Biochemist: How does a small helical protein grip a surface where acidic and basic side chains crowd around a few hydrophobic ones? That is the problem posed by RutR, an HTH-type transcriptional regulator from an unclassified Marinobacterium.

The target sequence is MNQDSNTGAIRQRNRQLIINAAVREFAQKGFSGTTVQSIADRAELPKPNVHYYFGSKEALYQEVLTHILSLWDGSLDLLVAEDDPKAFITEYISKKITFSRENPEASRIFAAEVINGAPHMKKRFGKQYHEWFTGRCDIIKQWQSTGKVNPDLSAEHLLFIIWASTQHYADYELQVKAALGQRRLNLEVYDQAEKTLTALVLAGMQIS

The starting minibinder, 74 residues long, is MSSASKAERRAFKRRLIERITAYVSENVKDPDLQYKAKEAGFKVVFEAAEQGLFGRGDEEVLAKAKAVIRKYIQ

Structural biologist: Every structure and outcome here comes from a prediction, and none has been tested experimentally. The binder's first helix lies along the target's Asp77 and Leu78 and a loop carrying Val80, Glu82 and Asp83. Its second helix reaches the target's Asp73, Asp77 and the helical stretch from Lys123 to Arg136.

Biochemist: What does R14K+E18K, in the first helix, do?

Structural biologist: It ranks better and becomes the running best. Like the arginine, binder Lys14 hydrogen-bonds to the backbone of target Leu78 and forms a salt bridge with Asp83. It gives up packing on Leu78 and a bridge to Glu91, but also escapes the like charge of the target's Lys95, which may help. Binder Lys18 rests on Leu78 as the glutamate did. Either change could be responsible.

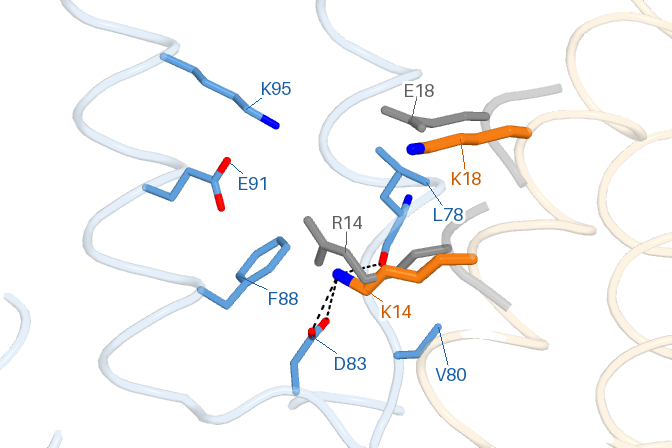
R14K+E18K near target Leu78, Asp83, Glu91 and Lys95, with old side chains gray, new ones orange and target residues blue. The close-ups each come from a single predicted structure, whose polar contacts are dashed; a bond that most other predictions lack is treated as absent in the text.

Biochemist: And K18I+D32E on top of that?

Structural biologist: This design ranks better too, so both changes carry forward. Binder Ile18 still packs on target Leu78, and a hydrophobic side chain plausibly suits a leucine more than a charged one does. In the second helix, the lengthened acid at 32 trades the target's Lys123 for Gln128, though that contact is faint in later models.

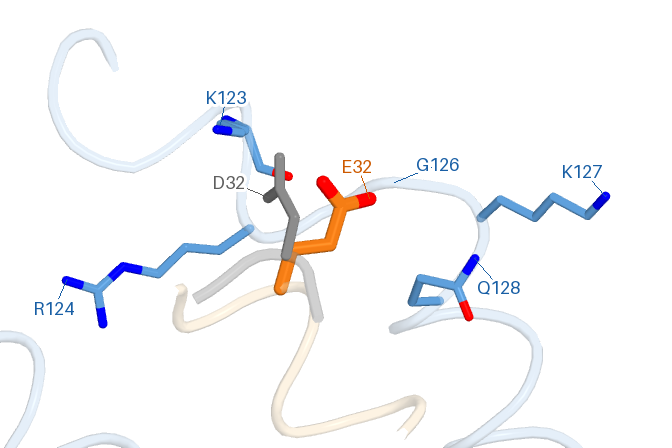
D32E beside target Lys123, Arg124 and Gln128.

Biochemist: How does I17M+P31G fare?

Structural biologist: Far worse than the running best. Binder Ile17 sits against target Asp77 and Leu78, whereas methionine keeps Leu78 and swaps Asp77 for Val80. Glycine at 31 hardly reaches the target's Arg124, on which the proline rests, and binder Glu39 loses contact with target Trp132. Both replacements are more flexible, which may loosen the fit.

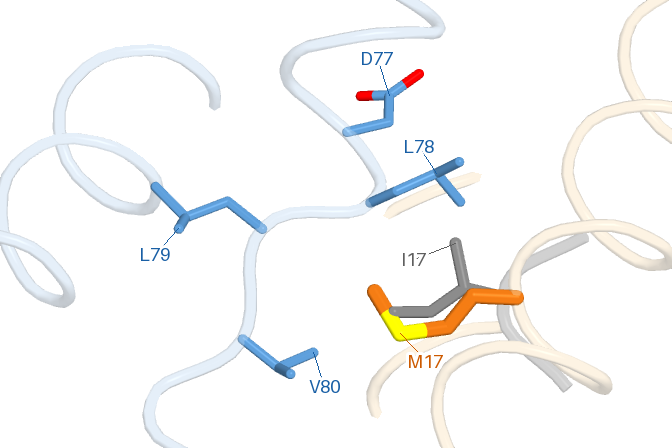
I17M beside target Asp77, Leu78 and Val80.

Biochemist: What about R10D+F46L?

Structural biologist: It ranks far worse, and the binder has no reliable placement, so I can't describe new contacts. Binder Arg10 ordinarily packs on target Glu82 and pairs with Asp83, so an aspartate there would probably be repelled. Binder Phe46 only grazes target Val80, making the charge reversal the likelier cause.

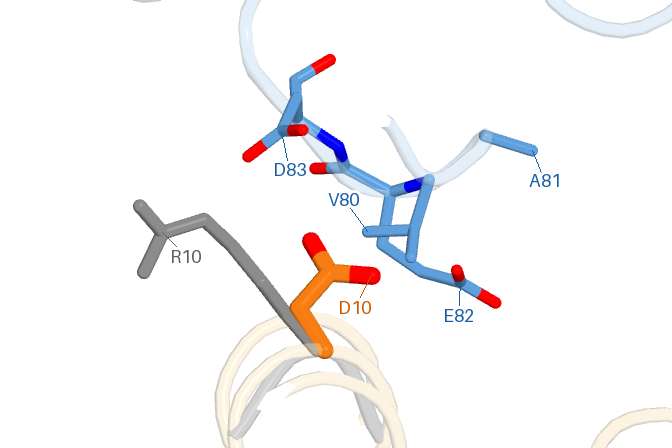
R10D laid onto the earlier design's pose, near target Glu82 and Asp83.

Biochemist: What happens with K36A+E39T in the second helix?

Structural biologist: The design ranks better and takes over as the running best. Binder Ala36 packs on target Gln128, as the lysine did. Glu39 had packed on the target's Trp132 and formed a salt bridge with Arg136, while Thr39 merely brushes Trp132. Smaller side chains might let the helix settle more comfortably, but the contacts alone don't explain the gain.

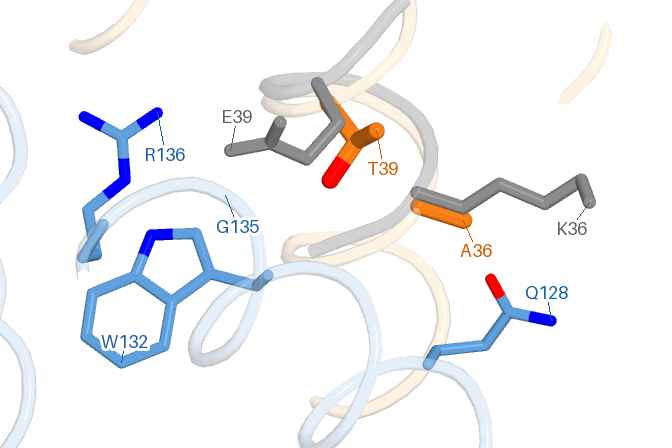
K36A+E39T facing target Gln128, Trp132 and Arg136.

Biochemist: Where does T21Y+P31Q land?

Structural biologist: It ranks worse. Binder Thr21 scarcely meets target Asp77, while tyrosine packs on Ser70 and Gly74 and hydrogen-bonds to the Ser70 backbone. Binder Gln31 keeps the proline's contact with target Arg124 and adds packing and a hydrogen bond to Thr66. However, binder Phe42 loses its contact with target Arg136, so the additions may come at the expense of fit elsewhere.

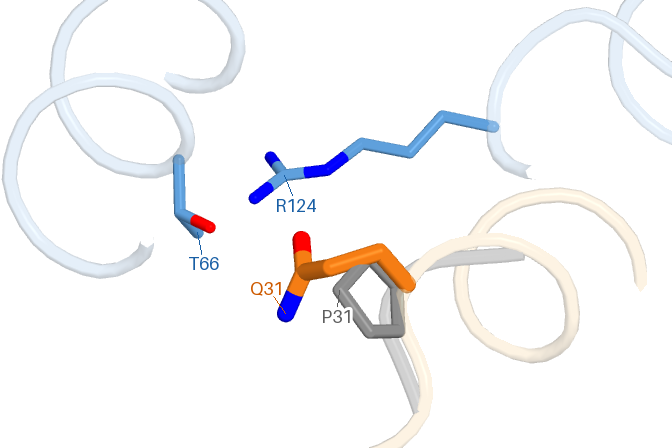
P31Q with target Thr66 and Arg124.

Biochemist: And E32F+A36N?

Structural biologist: That also ranks worse. Binder Phe32 packs on target Lys123, which the glutamate only skims, but Asn36 largely loses the alanine's contact with target Gln128. Binder Phe42 again leaves the target's Arg136. Asparagine favors helices less than alanine does, which could contribute.

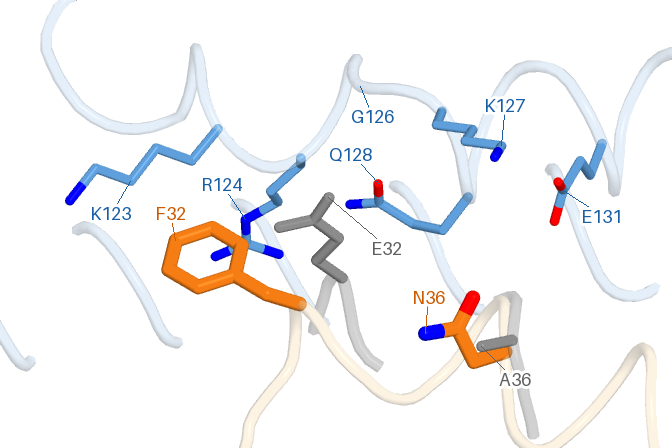
E32F+A36N near target Lys123 and Gln128.

Biochemist: What comes of R9K+K38Y?

Structural biologist: A design that ranks far worse, with no trustworthy pose. In the running best, binder Arg9 packs and forms a salt bridge with target Glu82, and binder Lys38 does the same with Asp77. Lysine at 9 preserves the charge and tyrosine at 38 removes it, so I suspect the latter more.

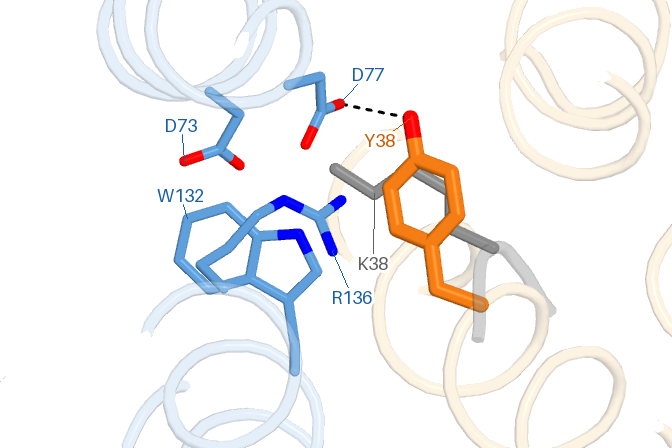
K38Y among target Asp73, Asp77, Trp132 and Arg136.

Biochemist: How about T21Y+K38H?

Structural biologist: Far worse, and again the binding position is uncertain. Histidine is shorter than lysine and mostly uncharged, so it is unlikely to maintain binder Lys38's bridge to target Asp77. Tyrosine at 21 still allowed a pose when paired with P31Q, which points toward position 38, although the added bulk may also matter.

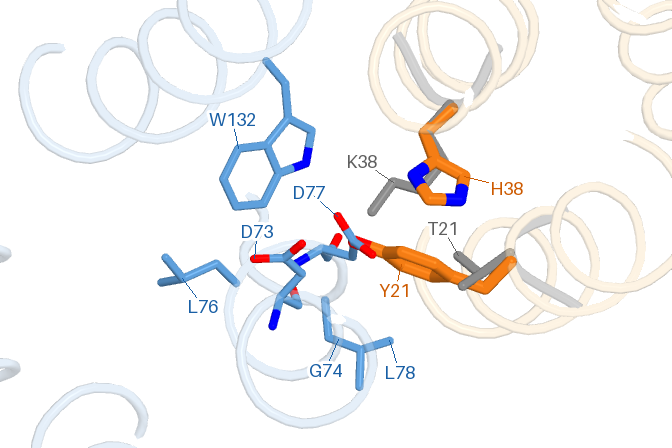
T21Y+K38H laid onto the earlier design's pose, near target Asp73, Gly74 and Asp77.

Biochemist: What do the charge reversals K14E+E32K give?

Structural biologist: The design ranks far worse, and the binder shifts. Its Glu14 packs on target Leu78 but lacks the lysine's backbone hydrogen bond and bridge to Asp83. Binder Lys32 now packs on target Lys123. Binder Lys6 and Arg9 stop packing on target Glu82, while binder Gln34 and Tyr35 pick up Arg124 and Lys38 pairs with Asp73. The acidic loop may be pushing the first helix away.

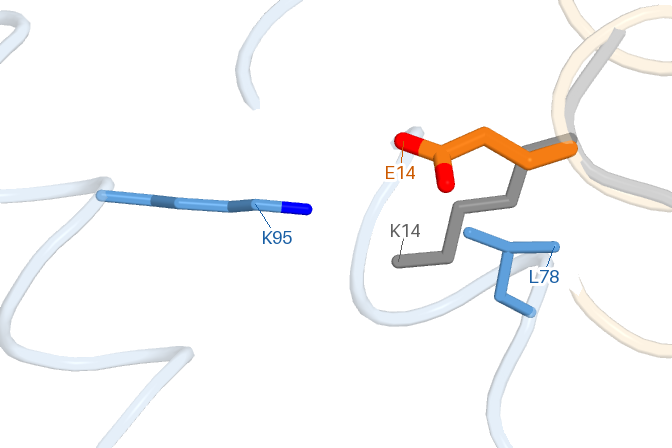
K14E near target Leu78 and Lys95, with the old binder laid onto the new pose.

Biochemist: What is the result of K38P+F42H?

Structural biologist: It ranks worse. Binder Pro38 has no lasting target contact, so the bridge to Asp77 goes, and His42 keeps the phenylalanine's contact with Asp77 but loses Arg136. Elsewhere, binder Lys14 packs on target Leu78, Pro31 meets Gln62 and Glu32 pairs with Lys123. Those gains may cushion the loss, though it is unclear why helix-disrupting proline fares less badly than tyrosine or histidine at 38.

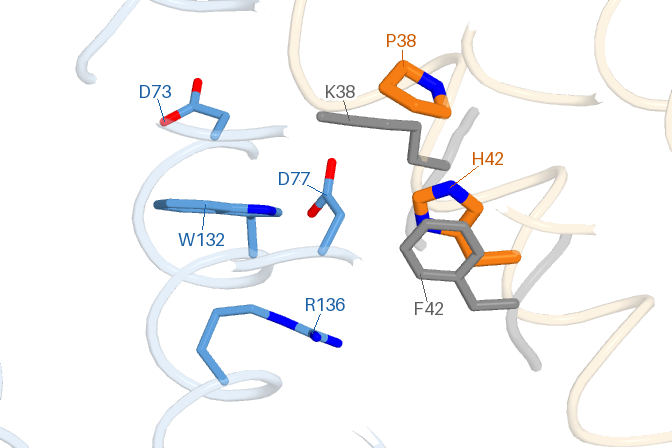
K38P+F42H near target Asp77 and Arg136.

Biochemist: And K13N+K38H?

Structural biologist: This one ranks far worse and yields no dependable pose. Binder Lys13 normally lies on target Val80 and Glu82, forming a salt bridge with the latter. Replacing it along with Lys38 takes a positive charge from each helix, probably weakening the predicted hold on both Glu82 and Asp77.

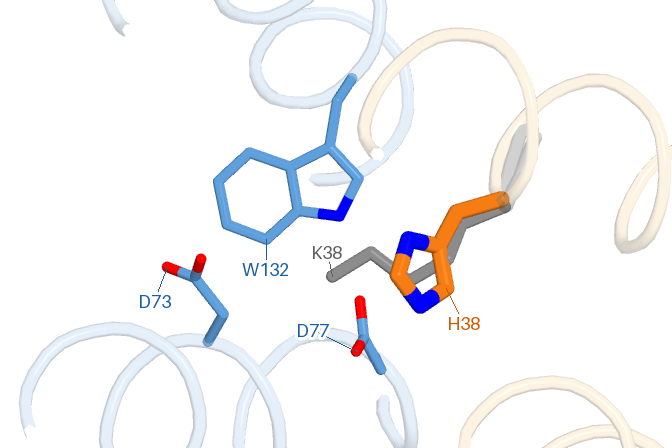
K38H laid onto the earlier design's pose, near target Asp73, Asp77 and Trp132.

Biochemist: How does R10N+K13N compare?

Structural biologist: It ranks far worse than the running best. Binder Asn10 hydrogen-bonds to target Asp83 and Asn13 to Glu82, but the original salt bridges and packing disappear. Binder Phe46 gains target Val80, while Lys14 loses its bond to the Leu78 backbone and Phe42 loses Arg136. Short neutral side chains seem poor substitutes for long cations at this loop.

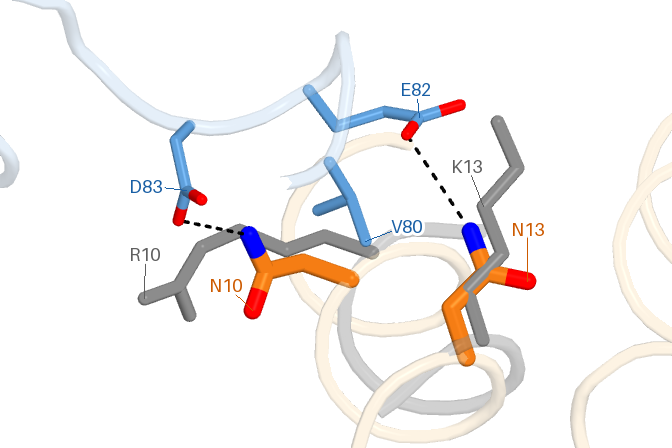
R10N+K13N beside target Val80, Glu82 and Asp83.

Biochemist: What about I17Y+A36K?

Structural biologist: The pair ranks worse. Like methionine earlier, binder Tyr17 touches target Leu78 and Val80 instead of Asp77 and Leu78, suggesting that compact isoleucine fits this spot more closely. The restored binder Lys36 packs on target Gln128 just as alanine does, so its share of the decline is unclear.

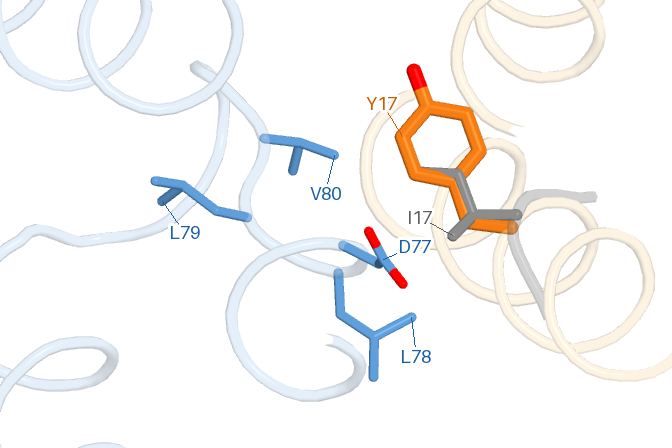
I17Y beside target Asp77, Leu78 and Val80.

Biochemist: And E32K+F46K?

Structural biologist: It ranks about the same, and the running best stays. Binder Lys32 only skims target Lys123, Arg124 and Gln128, much as the glutamate did Lys123 and Gln128. Lys46 loses the phenylalanine's faint contacts with target Val80 and Arg136. Both positions look peripheral, which suggests that K14E and R10D drove the earlier declines involving 32 and 46.

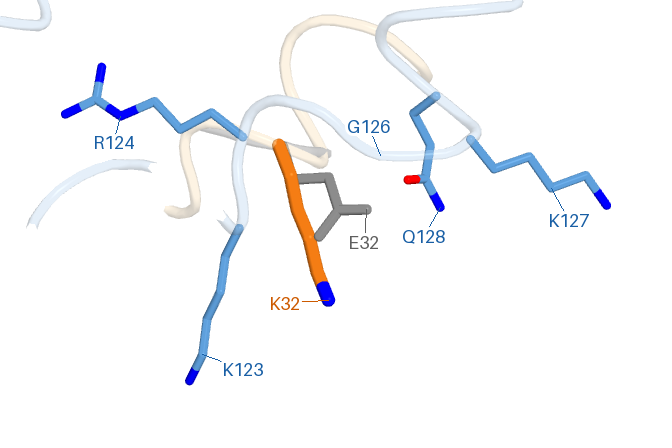
E32K near target Lys123, Arg124 and Gln128.

Biochemist: What does K13M+T21K do?

Structural biologist: It ranks far worse. Binder Met13 retains target Val80 but loses Glu82, salt bridge included. Binder Lys21 packs on target Asp77, which threonine hardly reaches, and hydrogen-bonds to the Gly74 backbone, while Phe42 loses Arg136. Together with the asparagine designs, this suggests that position 13 needs its charge, though bulk at 21 could also cost something.

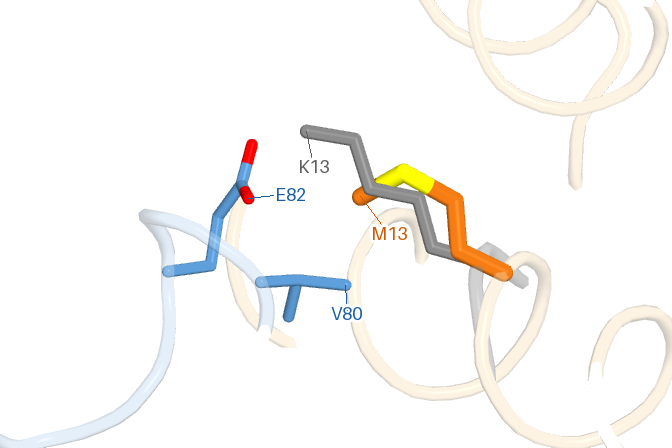
K13M beside target Val80 and Glu82.

Biochemist: Which design is best overall?

Structural biologist: The one carrying R14K+E18I+D32E+K36A+E39T. It ranks far better than the start, and its interface is predicted with confidence.

Its sequence is MSSASKAERRAFKKRLIIRITAYVSENVKDPELQYAAKTAGFKVVFEAAEQGLFGRGDEEVLAKAKAVIRKYIQ

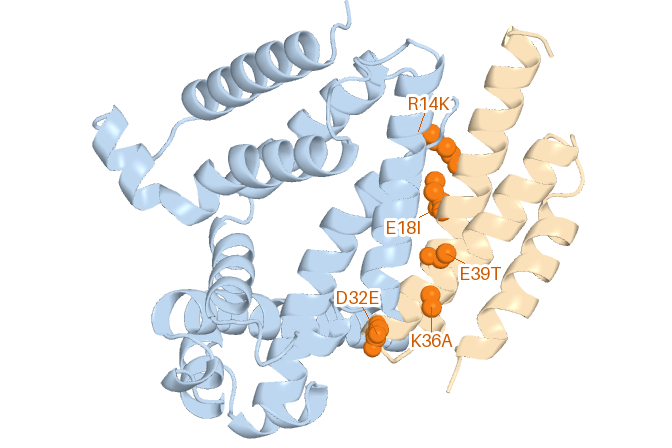
The whole final complex, with the target pale blue, the binder pale orange and side chains that differ from the start as orange spheres.

Biochemist: So what does this target want from a binder?

Structural biologist: The predictions favor long, positive side chains facing its acids: binder Arg9 and Lys13 at Glu82, Arg10 and Lys14 at Asp83, and Lys38 at Asp77. Alongside those, they favor compact hydrophobic packing, with binder Ile17 and Ile18 on target Leu78 and Pro31 on Arg124.

Binder Phe42 spans target Asp77 and Arg136, and the latter contact vanishes in several designs that rank worse. Binder Tyr35 hydrogen-bonds to target Asp73 and packs on Gln128, Tyr129 and Trp132, so it looks central, although it is never varied. Small residues appear to suit binder positions 36 and 39, while 32 and 46 seem tolerant.

Because the changes come in pairs, each position's role remains an inference. Still, the predictions argue against neutralizing or reversing the binder's charges at 10, 13, 14 and 38, enlarging 17 or 21, or replacing Pro31. New hydrogen bonds do not appear to repay the loss of those salt bridges.